# Residue replacements in a minibinder against a Sphingomonas endonuclease

The target is an endonuclease from Sphingomonas panacisoli, or possibly one domain of it.

Target sequence: MGRTTTMFQLVARAGTVAIVLAGWAGVAFGQALPAPIHVPAPGGEVVLTTVFDKQIYDEDQLSAVRRAGDWLYFSGSVVGASKPIGPDDFEQRLDRVFRLIGDKLCAAGASFADVVAMRSYHAWRNPAFTGTKDEHNAVFDKVRKRYFLAPYPTWTAIGVDQLYASPGLVEIELTAYAPRRRGAGRAQACPK

Starting binder sequence: DIFDKVEALAKELGIPMDPDDPLYFQLVTRVQRKMKNAGISEEEAEKVSLEKARKYLEAVLAL

This is the structural model for those sequences.
């Protein structure tokens, strides 16, 4: 886009501040590790892609992704807000969480096409969402359809009183079938 | 309030962050709830949460 390109051009001539423009995309909590960490496990591995995943693994004894043979198990990914948000803001946050899930899939040698089951846990009564349940569900349907193309995963969606993380609006849990063979399934682009 | 304190800490350290990132605040909330169930005051739970936030931010700086 013209503004971003214009700023990049100006900064490039000054020599240092492409990083400042990347700051518009910078979110400390999605900070990627320099390379994914693979921790050996019986018949598989743990895959950690972000500083947050590493901290949770070390401090809370939880794995972001656990491979057991051909199967990948994902800890839930939470979409939430510390203050009230509407449908448009919820859509942006939800899409970002799906992109982070995509990073985990890619680091594990998989893509959304390998997902066989999705479970979503919805805190519909959480006042951090200012819209209705129907608006929440419409946003969730719109965003999930961007990522899950045919063949489609199974899906179970249920309401909960609260998520374990109190600012959470929805938590997304995946299971994937992704044999390790290097083949056509490894052609998916990894997010940056 | 705890989110404001974490945002201020990140700014102090020069780290850009979305103060509403649910992945980080999921951790903070877990710690507070766990300690509340063990009889720890909200004030002490907040201190532990800020310590974990600082450790996260320092790990980011070490990259």
């Amino acid at each position: 886009m013209g503004r971003t390109t214009t700023m990049f051009q100006l900064v490039a001539r000054a020599g240092t501040v492409a990083i400042v423009l990347a700051g518009w995309a910078g979110v400390a909590f999605g900070q990627a590790l320099p390379a994914p960490i693979h921790v050996p496990a019986p018949g598989g591995e743990v895959v950690l892609t972000t500083v947050f995943d590493k901290q949770i693994y070390d401090e809370d004894q939880l794995s972001a992704v656990r491979r057991a043979g051909d199967w990948l198990y994902f800890s839930g990914s939470v979409v939430g807000a510390s203050k009230p948000i509407g449908p448009d803001d919820f859509e942006q946050r939800l899409d970002r969480v799906f992109r982070l899930i995509g990073d985990k899939l890619c680091a594990a040698g998989a893509s959304f096409a390998d997902v066989v089951a999705m479970r979503s846990y919805h805190a519909w009564r959480n006042p951090a969402f200012t819209g209705t349940k129907d608006e929440h569900n419409a946003v969730f349907d719109k965003v999930r359809k961007r990522y899950f193309l045919a063949p489609y995963p199974t899906w179970t969606a249920i309401g909960v009183d609260q998520l374990y993380a109190s600012p959470g609006l929805v938590e997304i849990e995946l299971t994937a079938y992704a044999p390790r063979r290097r083949g056509a399934g490894r052609a998916q682009a990894c997010p940056k | 309030d705890i989110f404001d304190k974490v945002e201020a800490l990140a700014k102090e350290l020069g780290i850009p962050m979305d103060p509403d990132d649910p992945l980080y605040f999921q951790l903070v909330t877990r710690v507070q709830r766990k300690m509340k169930n063990a009889g720890i005051s909200e004030e002490e739970a907040e201190k532990v949460s800020l310590e974990k936030a600082r450790k996260y931010l320092e790990a980011v700086l070490a990259l």

All structures and changes in binding described here come from computation, and none has been measured.

## L23V

What happens when L23V puts a smaller, branched side chain in the binder's second helix? The replacement is computed to be neutral, so the starting design remains the baseline. Neither version has a reliably predicted position on the target, which leaves no contacts to compare.

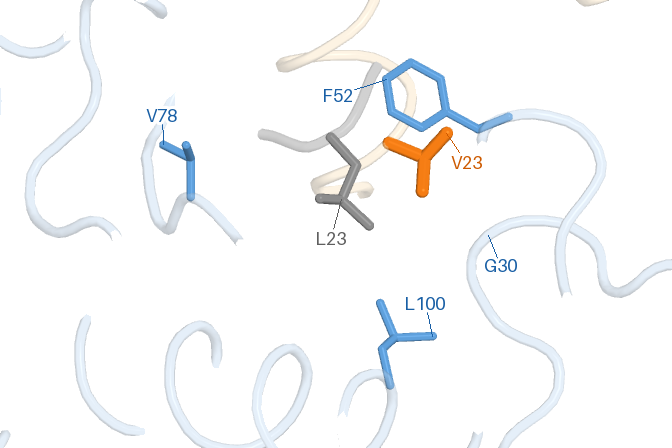
L23V is shown near target F52, V78 and L100, with the old side chain gray, the new one orange and target residues blue. Each close-up shows one of several predicted models, with close polar atoms joined by dashes; only those that persist from model to model count as bonds in the text.

## L63N

Does it matter if L63N makes the binder's C-terminal residue polar? The computed effect is negligible, and the baseline stays. Asparagine trades a hydrophobic side chain for an amide that can hydrogen bond, but the binder's placement is uncertain with either residue.

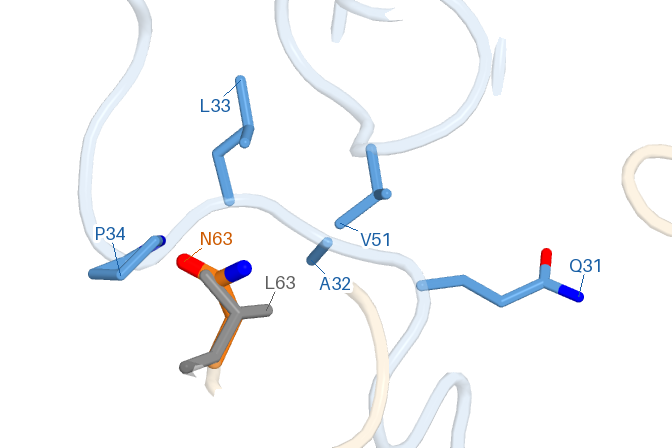
L63N is shown with target Q31, A32, L33, P34 and V51.

## K52L

How does the binder fare when K52L takes a positive charge off its third helix? This step is computed to be unfavorable and is dropped. Leucine cannot form the salt bridges open to lysine, but with neither design convincingly docked, no particular interaction can be blamed.

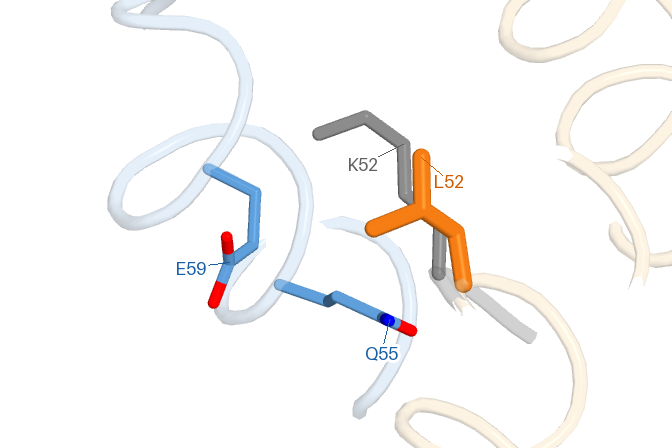
K52L is shown beside target Q55 and E59.

## K55L

What about the same exchange one helical turn along, K55L? It too is computed to be unfavorable, and the baseline keeps its lysine. The two results suggest that this part of the helix prefers lysine to leucine, although there is no dependable binding arrangement to show why.

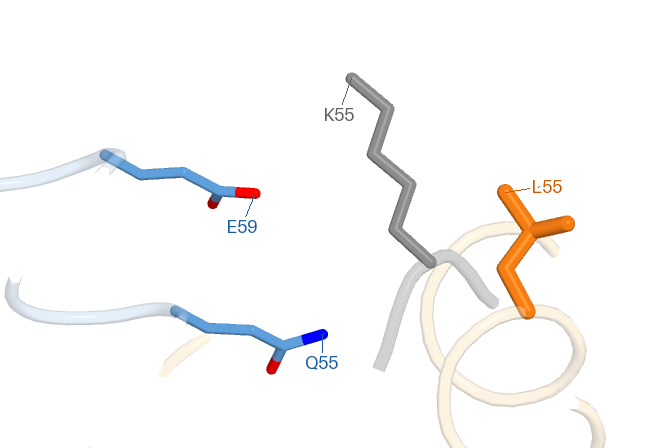
K55L is shown beside target Q55 and E59.

## D18E/D20R/R33Y/K52A

What comes of D18E/D20R/R33Y/K52A, which lengthens one loop acid, reverses the charge of another and removes positive charges from the second and third helices? The combination is computed to make little difference and is not kept. The binder still has no settled position, and a neutral total could hide opposing effects.

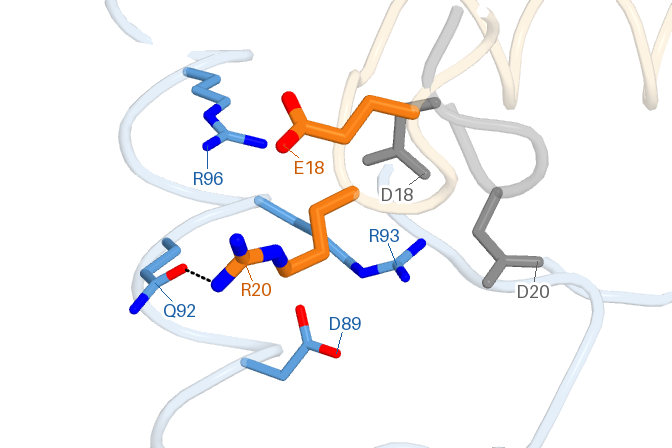
D20R and D18E are shown with target D89, Q92, R93 and R96, with the old binder overlaid on the new pose.

## Y24V/F25R/R30K/L63I

Suppose Y24V/F25R/R30K/L63I removes two aromatic rings from the second helix and makes conservative changes further along: what follows? The computed result is unfavorable, so the baseline stands. Losing the rings removes broad packing surfaces, but without a trustworthy complex the cost cannot be traced to them or to the other replacements.

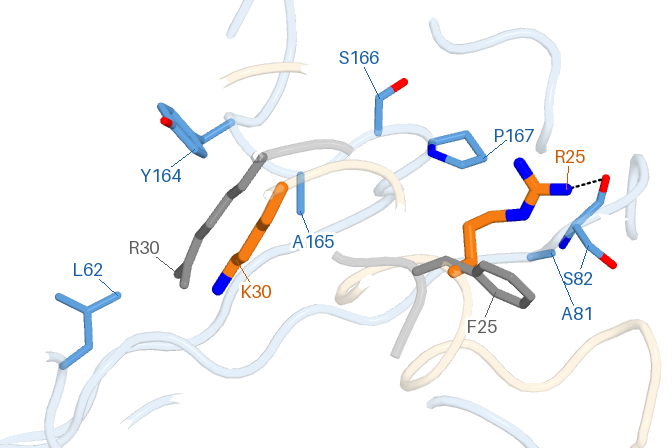
F25R and R30K are shown with target L62, A81, S82 and Y164 through P167.

## T29I

What is the effect of T29I, in the middle of the second helix? It is computed to be neither favorable nor unfavorable, and is left behind. Isoleucine keeps threonine's branching while exchanging the hydroxyl for more hydrocarbon. Where the binder sits remains unresolved.

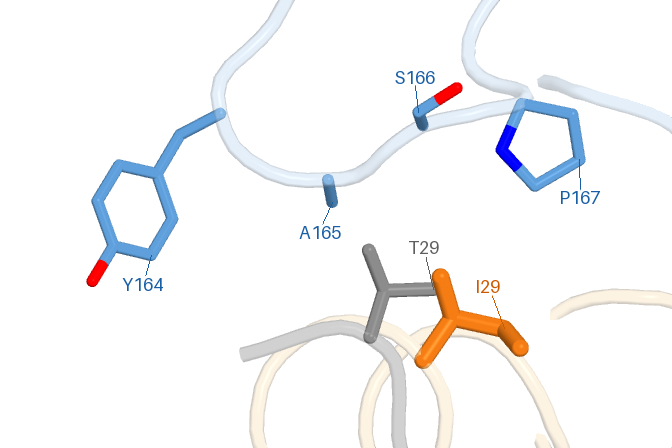
T29I is shown with target Y164, A165, S166 and P167.

## I15E/D18F/D20E/D21F

How does the loop before the second helix respond to I15E/D18F/D20E/D21F? This step is computed to be unfavorable and is discarded. It replaces two aspartates with aromatic rings, lengthens a third and puts a charge in place of isoleucine. No reliable interface appears on either side of the change to explain the decline.

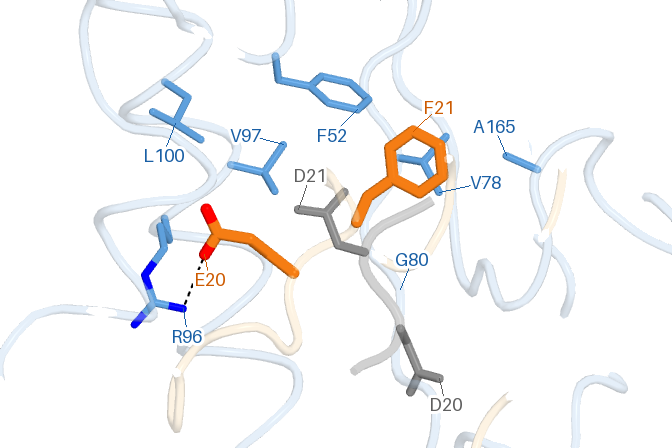
D20E and D21F are shown with target F52, V78, G80, R96, V97, L100 and A165, with the old binder overlaid on the new pose.

## D18L/D20W/D21I/R30Y

What if D18L/D20W/D21I/R30Y makes all three of those acids hydrophobic and adds a tyrosine to the second helix? The combination is computed to be unfavorable, leaving the starting design as the baseline. Extra hydrophobic surface generally helps only when it meets a matching patch, and here the binder finds no definite site. The individual effects cannot be separated.

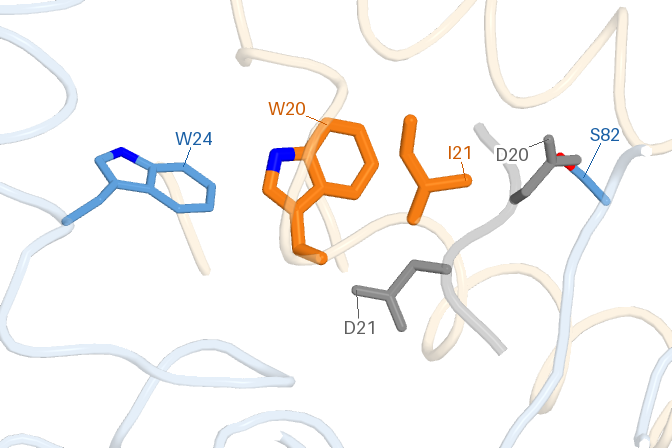
D20W and D21I are shown with target W24 and S82, with the old binder overlaid on the new pose.

## D18E

What does D18E do alone, lengthening a loop acid by one carbon? It is computed to be favorable and becomes the baseline. The binder now takes up a recognizable position, in which its E18 just brushes target R96. A longer acid may reach toward that positive charge more easily, but so faint a contact hardly explains the gain, and the same replacement brought no benefit in the earlier combination.

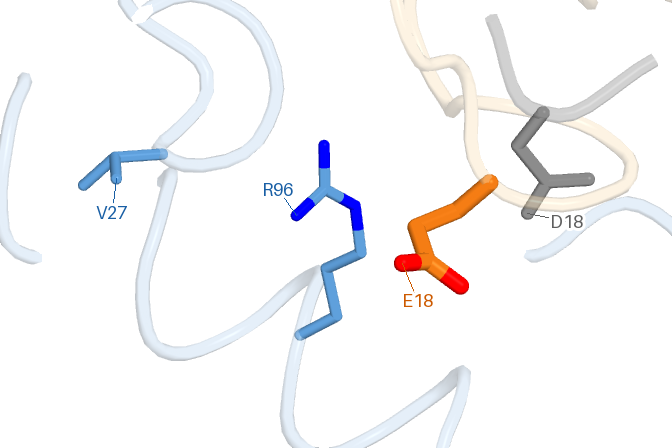
D18E is shown with target V27 and R96.

## P16D/E18D/L23E/S49V

Where does P16D/E18D/L23E/S49V lead, adding acids to the loop and second helix, restoring D18 and placing valine in the third helix? This step is computed to be strongly favorable, and all its replacements enter the baseline.

Binder L23 rested against target T50 and F52. E23 keeps that packing and adds a hydrogen bond to T50 and a salt bridge to target K104, although it also lies near the like charge of target D53. Glutamate plausibly suits this spot because its hydrocarbon stem can pack while its tip reaches polar partners. Binder position 16 shifts from target G26 to W24 and A25, while binder D18 and V49 make no persistent contact.

The rest of the interface adjusts too. Binder F25 gains packing on target A81, binder R33 a hydrogen bond to target Q162, and binder K34 contact with target D60. Binder F3, D20 and D21 lose their contacts with target P167, G80 and R96, respectively. E23 is an attractive explanation for the gain, but it is never tested alone.

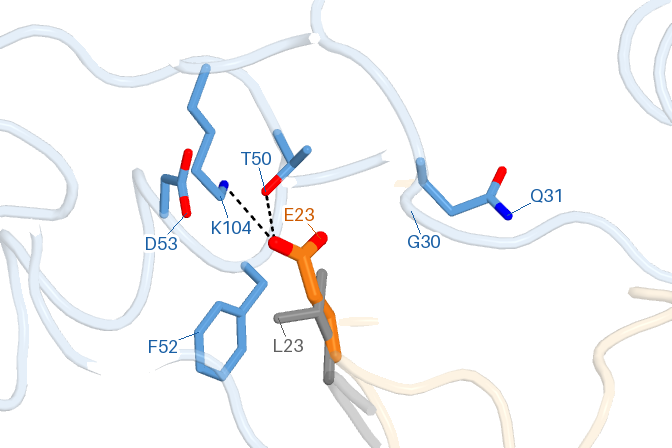
L23E is shown with target G30, Q31, T50, F52, D53 and K104.

## Q26N

Does shortening an amide side chain in the second helix, Q26N, change anything? The replacement is computed to be unfavorable, so glutamine stays. Both residues lie against target F52 and V78, and the contacts therefore do not explain the loss. The longer glutamine may simply fill the space better.

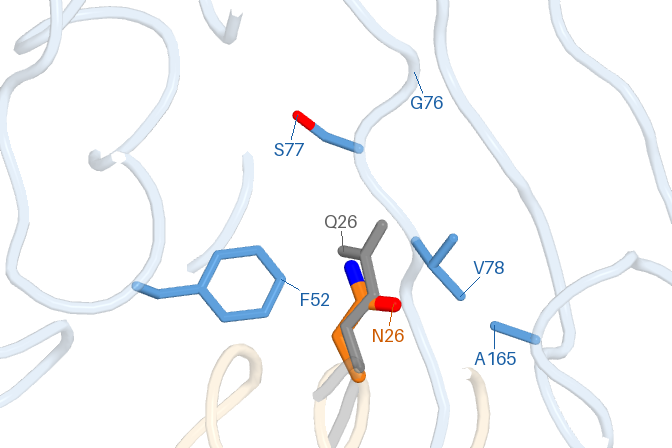
Q26N is shown with target F52, G76, S77, V78 and A165.

## F25K

Next door, how does F25K fare, exchanging a ring for a flexible, charged chain? It is computed to be strongly unfavorable and is rejected. Binder F25 lies on target G80, A81, P167 and G168, and with lysine the binder no longer docks reliably. These small, nonpolar loop residues probably offer a good bed for a flat ring and little compensation for burying a charge.

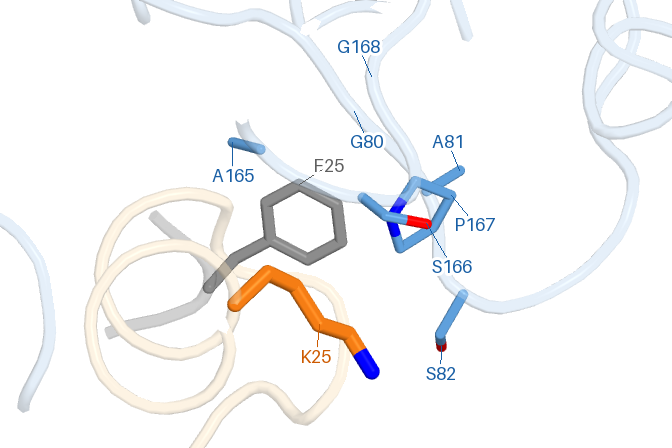
F25K is shown with target G80 through S82 and A165 through G168.

## Q32R

What happens when Q32R places a longer, positive side chain further along the second helix? The computed effect is favorable, and R32 joins the baseline. Binder Q32 had no lasting partner on the target, whereas arginine hydrogen bonds to the backbone of target S166. Elsewhere, binder F3 regains its packing on target P167, and binder Q26 adds a hydrogen bond to the backbone of target G76. Arginine's reach and hydrogen-bond donors likely help seat the helix against the target's loops.

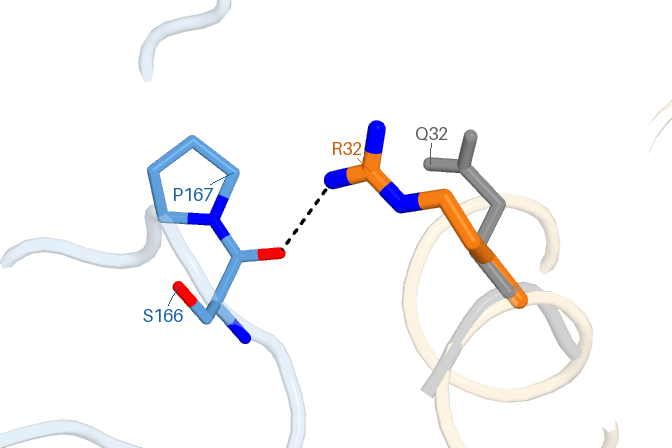
Q32R is shown with target S166 and P167.

## F3A/F25Y/L27Y/K34R

How does the binder take F3A/F25Y/L27Y/K34R, which removes a ring from the first helix and enlarges three side chains in the second? The combination is computed to be highly unfavorable, and the baseline is unchanged.

In the baseline, binder F3 packs against target S82 and P167, and binder F25 covers the neighboring patch. Binder L27 meets target F52, and binder K34 forms a salt bridge with target D60. After the step, no reliable placement remains. Alanine may leave a gap and the tyrosines may crowd the interface, but no single replacement can be held responsible.

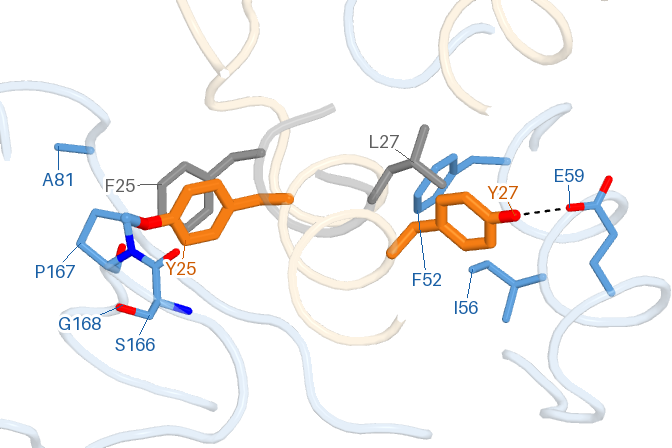
F25Y and L27Y are shown with target F52, I56, E59, A81, S166, P167 and G168.

## R30F

What follows when R30F swaps a charge for an aromatic ring in the second helix? The replacement is computed to be about neutral, so the baseline retains arginine. Binder R30 forms a salt bridge with target D60 and packs against target L62 and Y164. Phenylalanine gives up the bridge but touches all three residues and also target I56, while binder Q26 gains a hydrogen bond to the backbone of target V78. These gains seem to offset the lost charge pair, suggesting that this mixed surface accepts either chemistry.

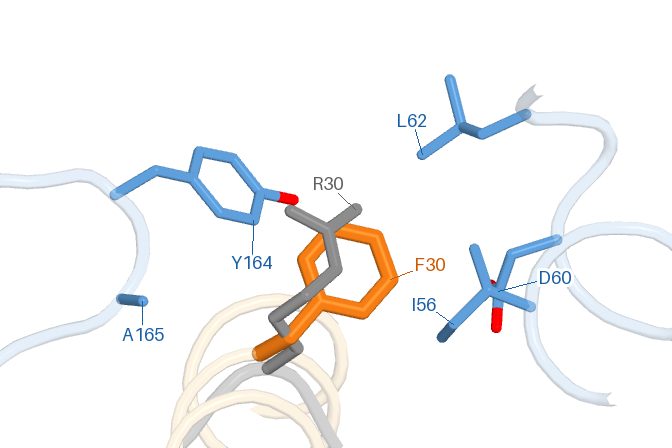
R30F is shown with target I56, D60, L62, Y164 and A165.

## D20N

How much does D20N matter, keeping a loop residue's shape while removing its charge? It is computed to be strongly unfavorable and is not adopted. Binder D20 hydrogen bonds to both the side chain and backbone of target S82, forms a salt bridge with target R93, and packs against both. N20 only grazes R93, and binder Q26 loses its bond to target G76. In this arrangement, the carboxylate appears to anchor the loop in a way that a neutral amide cannot.

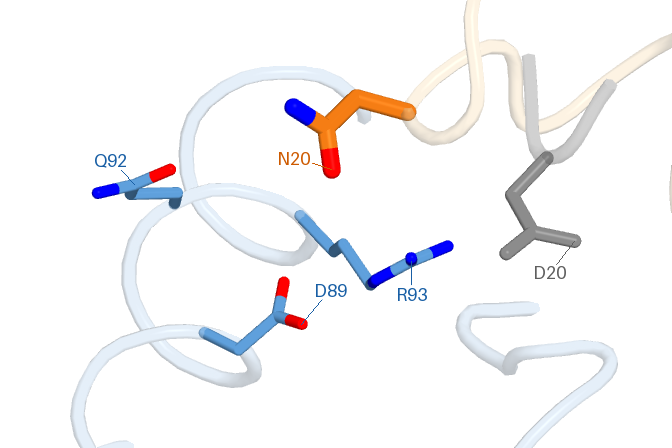
D20N is shown with target D89, Q92 and R93, with the old binder overlaid on the new pose.

## F3L

What does F3L do, keeping a first-helix position hydrophobic without its ring? The computed outcome is strongly unfavorable, so phenylalanine stays. Binder F3 lies against target S82 and P167, and with leucine the binder's placement becomes uncertain. Aromatic rings often stack well on proline, which may be why hydrophobicity alone falls short. The ring may also support the binder's own fold.

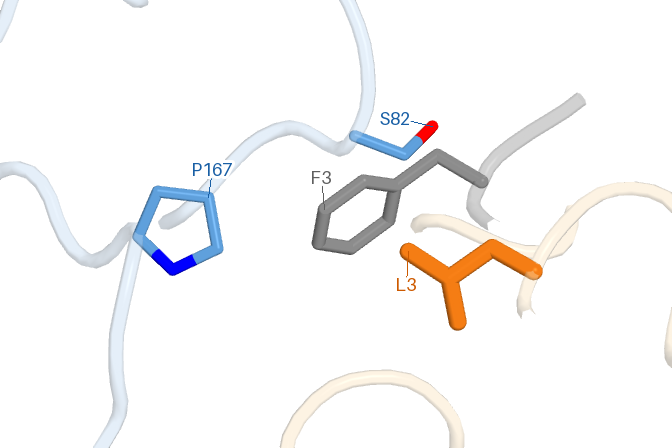
F3L is shown with target S82 and P167.

## The resulting design and the target's preferences

The best design overall is the baseline reached with Q32R, which differs from the start by P16D/L23E/Q32R/S49V. Its interface is confidently modelled, and its predicted binding is far better than that of the starting design.

Final binder sequence: DIFDKVEALAKELGIDMDPDDPEYFQLVTRVRRKMKNAGISEEEAEKVVLEKARKYLEAVLAL

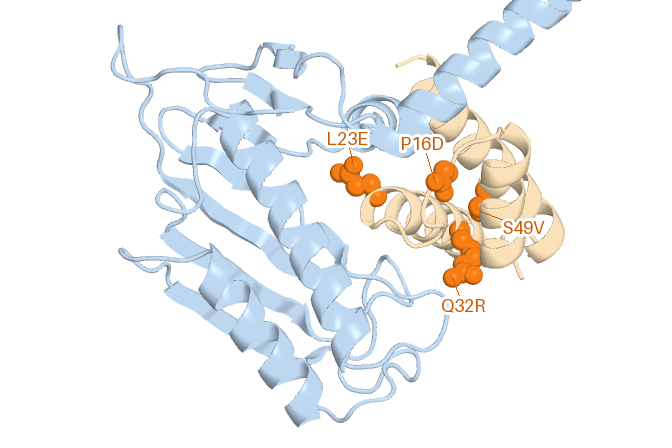
The whole final complex is shown with the target pale blue, the binder pale orange and the side chains that differ from the start as orange spheres.

The predictions favor phenylalanine at binder positions 3 and 25, against the target loops around S82 and P167, and aspartate at position 20, engaging target S82 and R93. Single replacements at these positions cause large computed losses. Binder D18 and D21 also pair with target R96 in the final model, giving an acidic loop opposite a basic patch.

Along the second helix, the models favor glutamine over asparagine at 26 and arginine over glutamine at 32, both long enough to reach target backbone. Position 30 accepts arginine or phenylalanine. Less directly tested are binder E23 beside target T50 and K104, binder L27 on target F52, and binder K34 opposite target D60. From the third helix onward, binder K52 and K55 form salt bridges with target E59, while binder Y56, V60 and L63 pack around target V51.

The predictions argue against removing the ring at binder position 3, putting lysine at 25, neutralizing D20, shortening Q26, or exchanging K52 or K55 for leucine. They favor a binder that lays rings on the target's nonpolar loop surfaces, offers acids to R93, R96 and K104, and keeps positive side chains facing E59 and D60.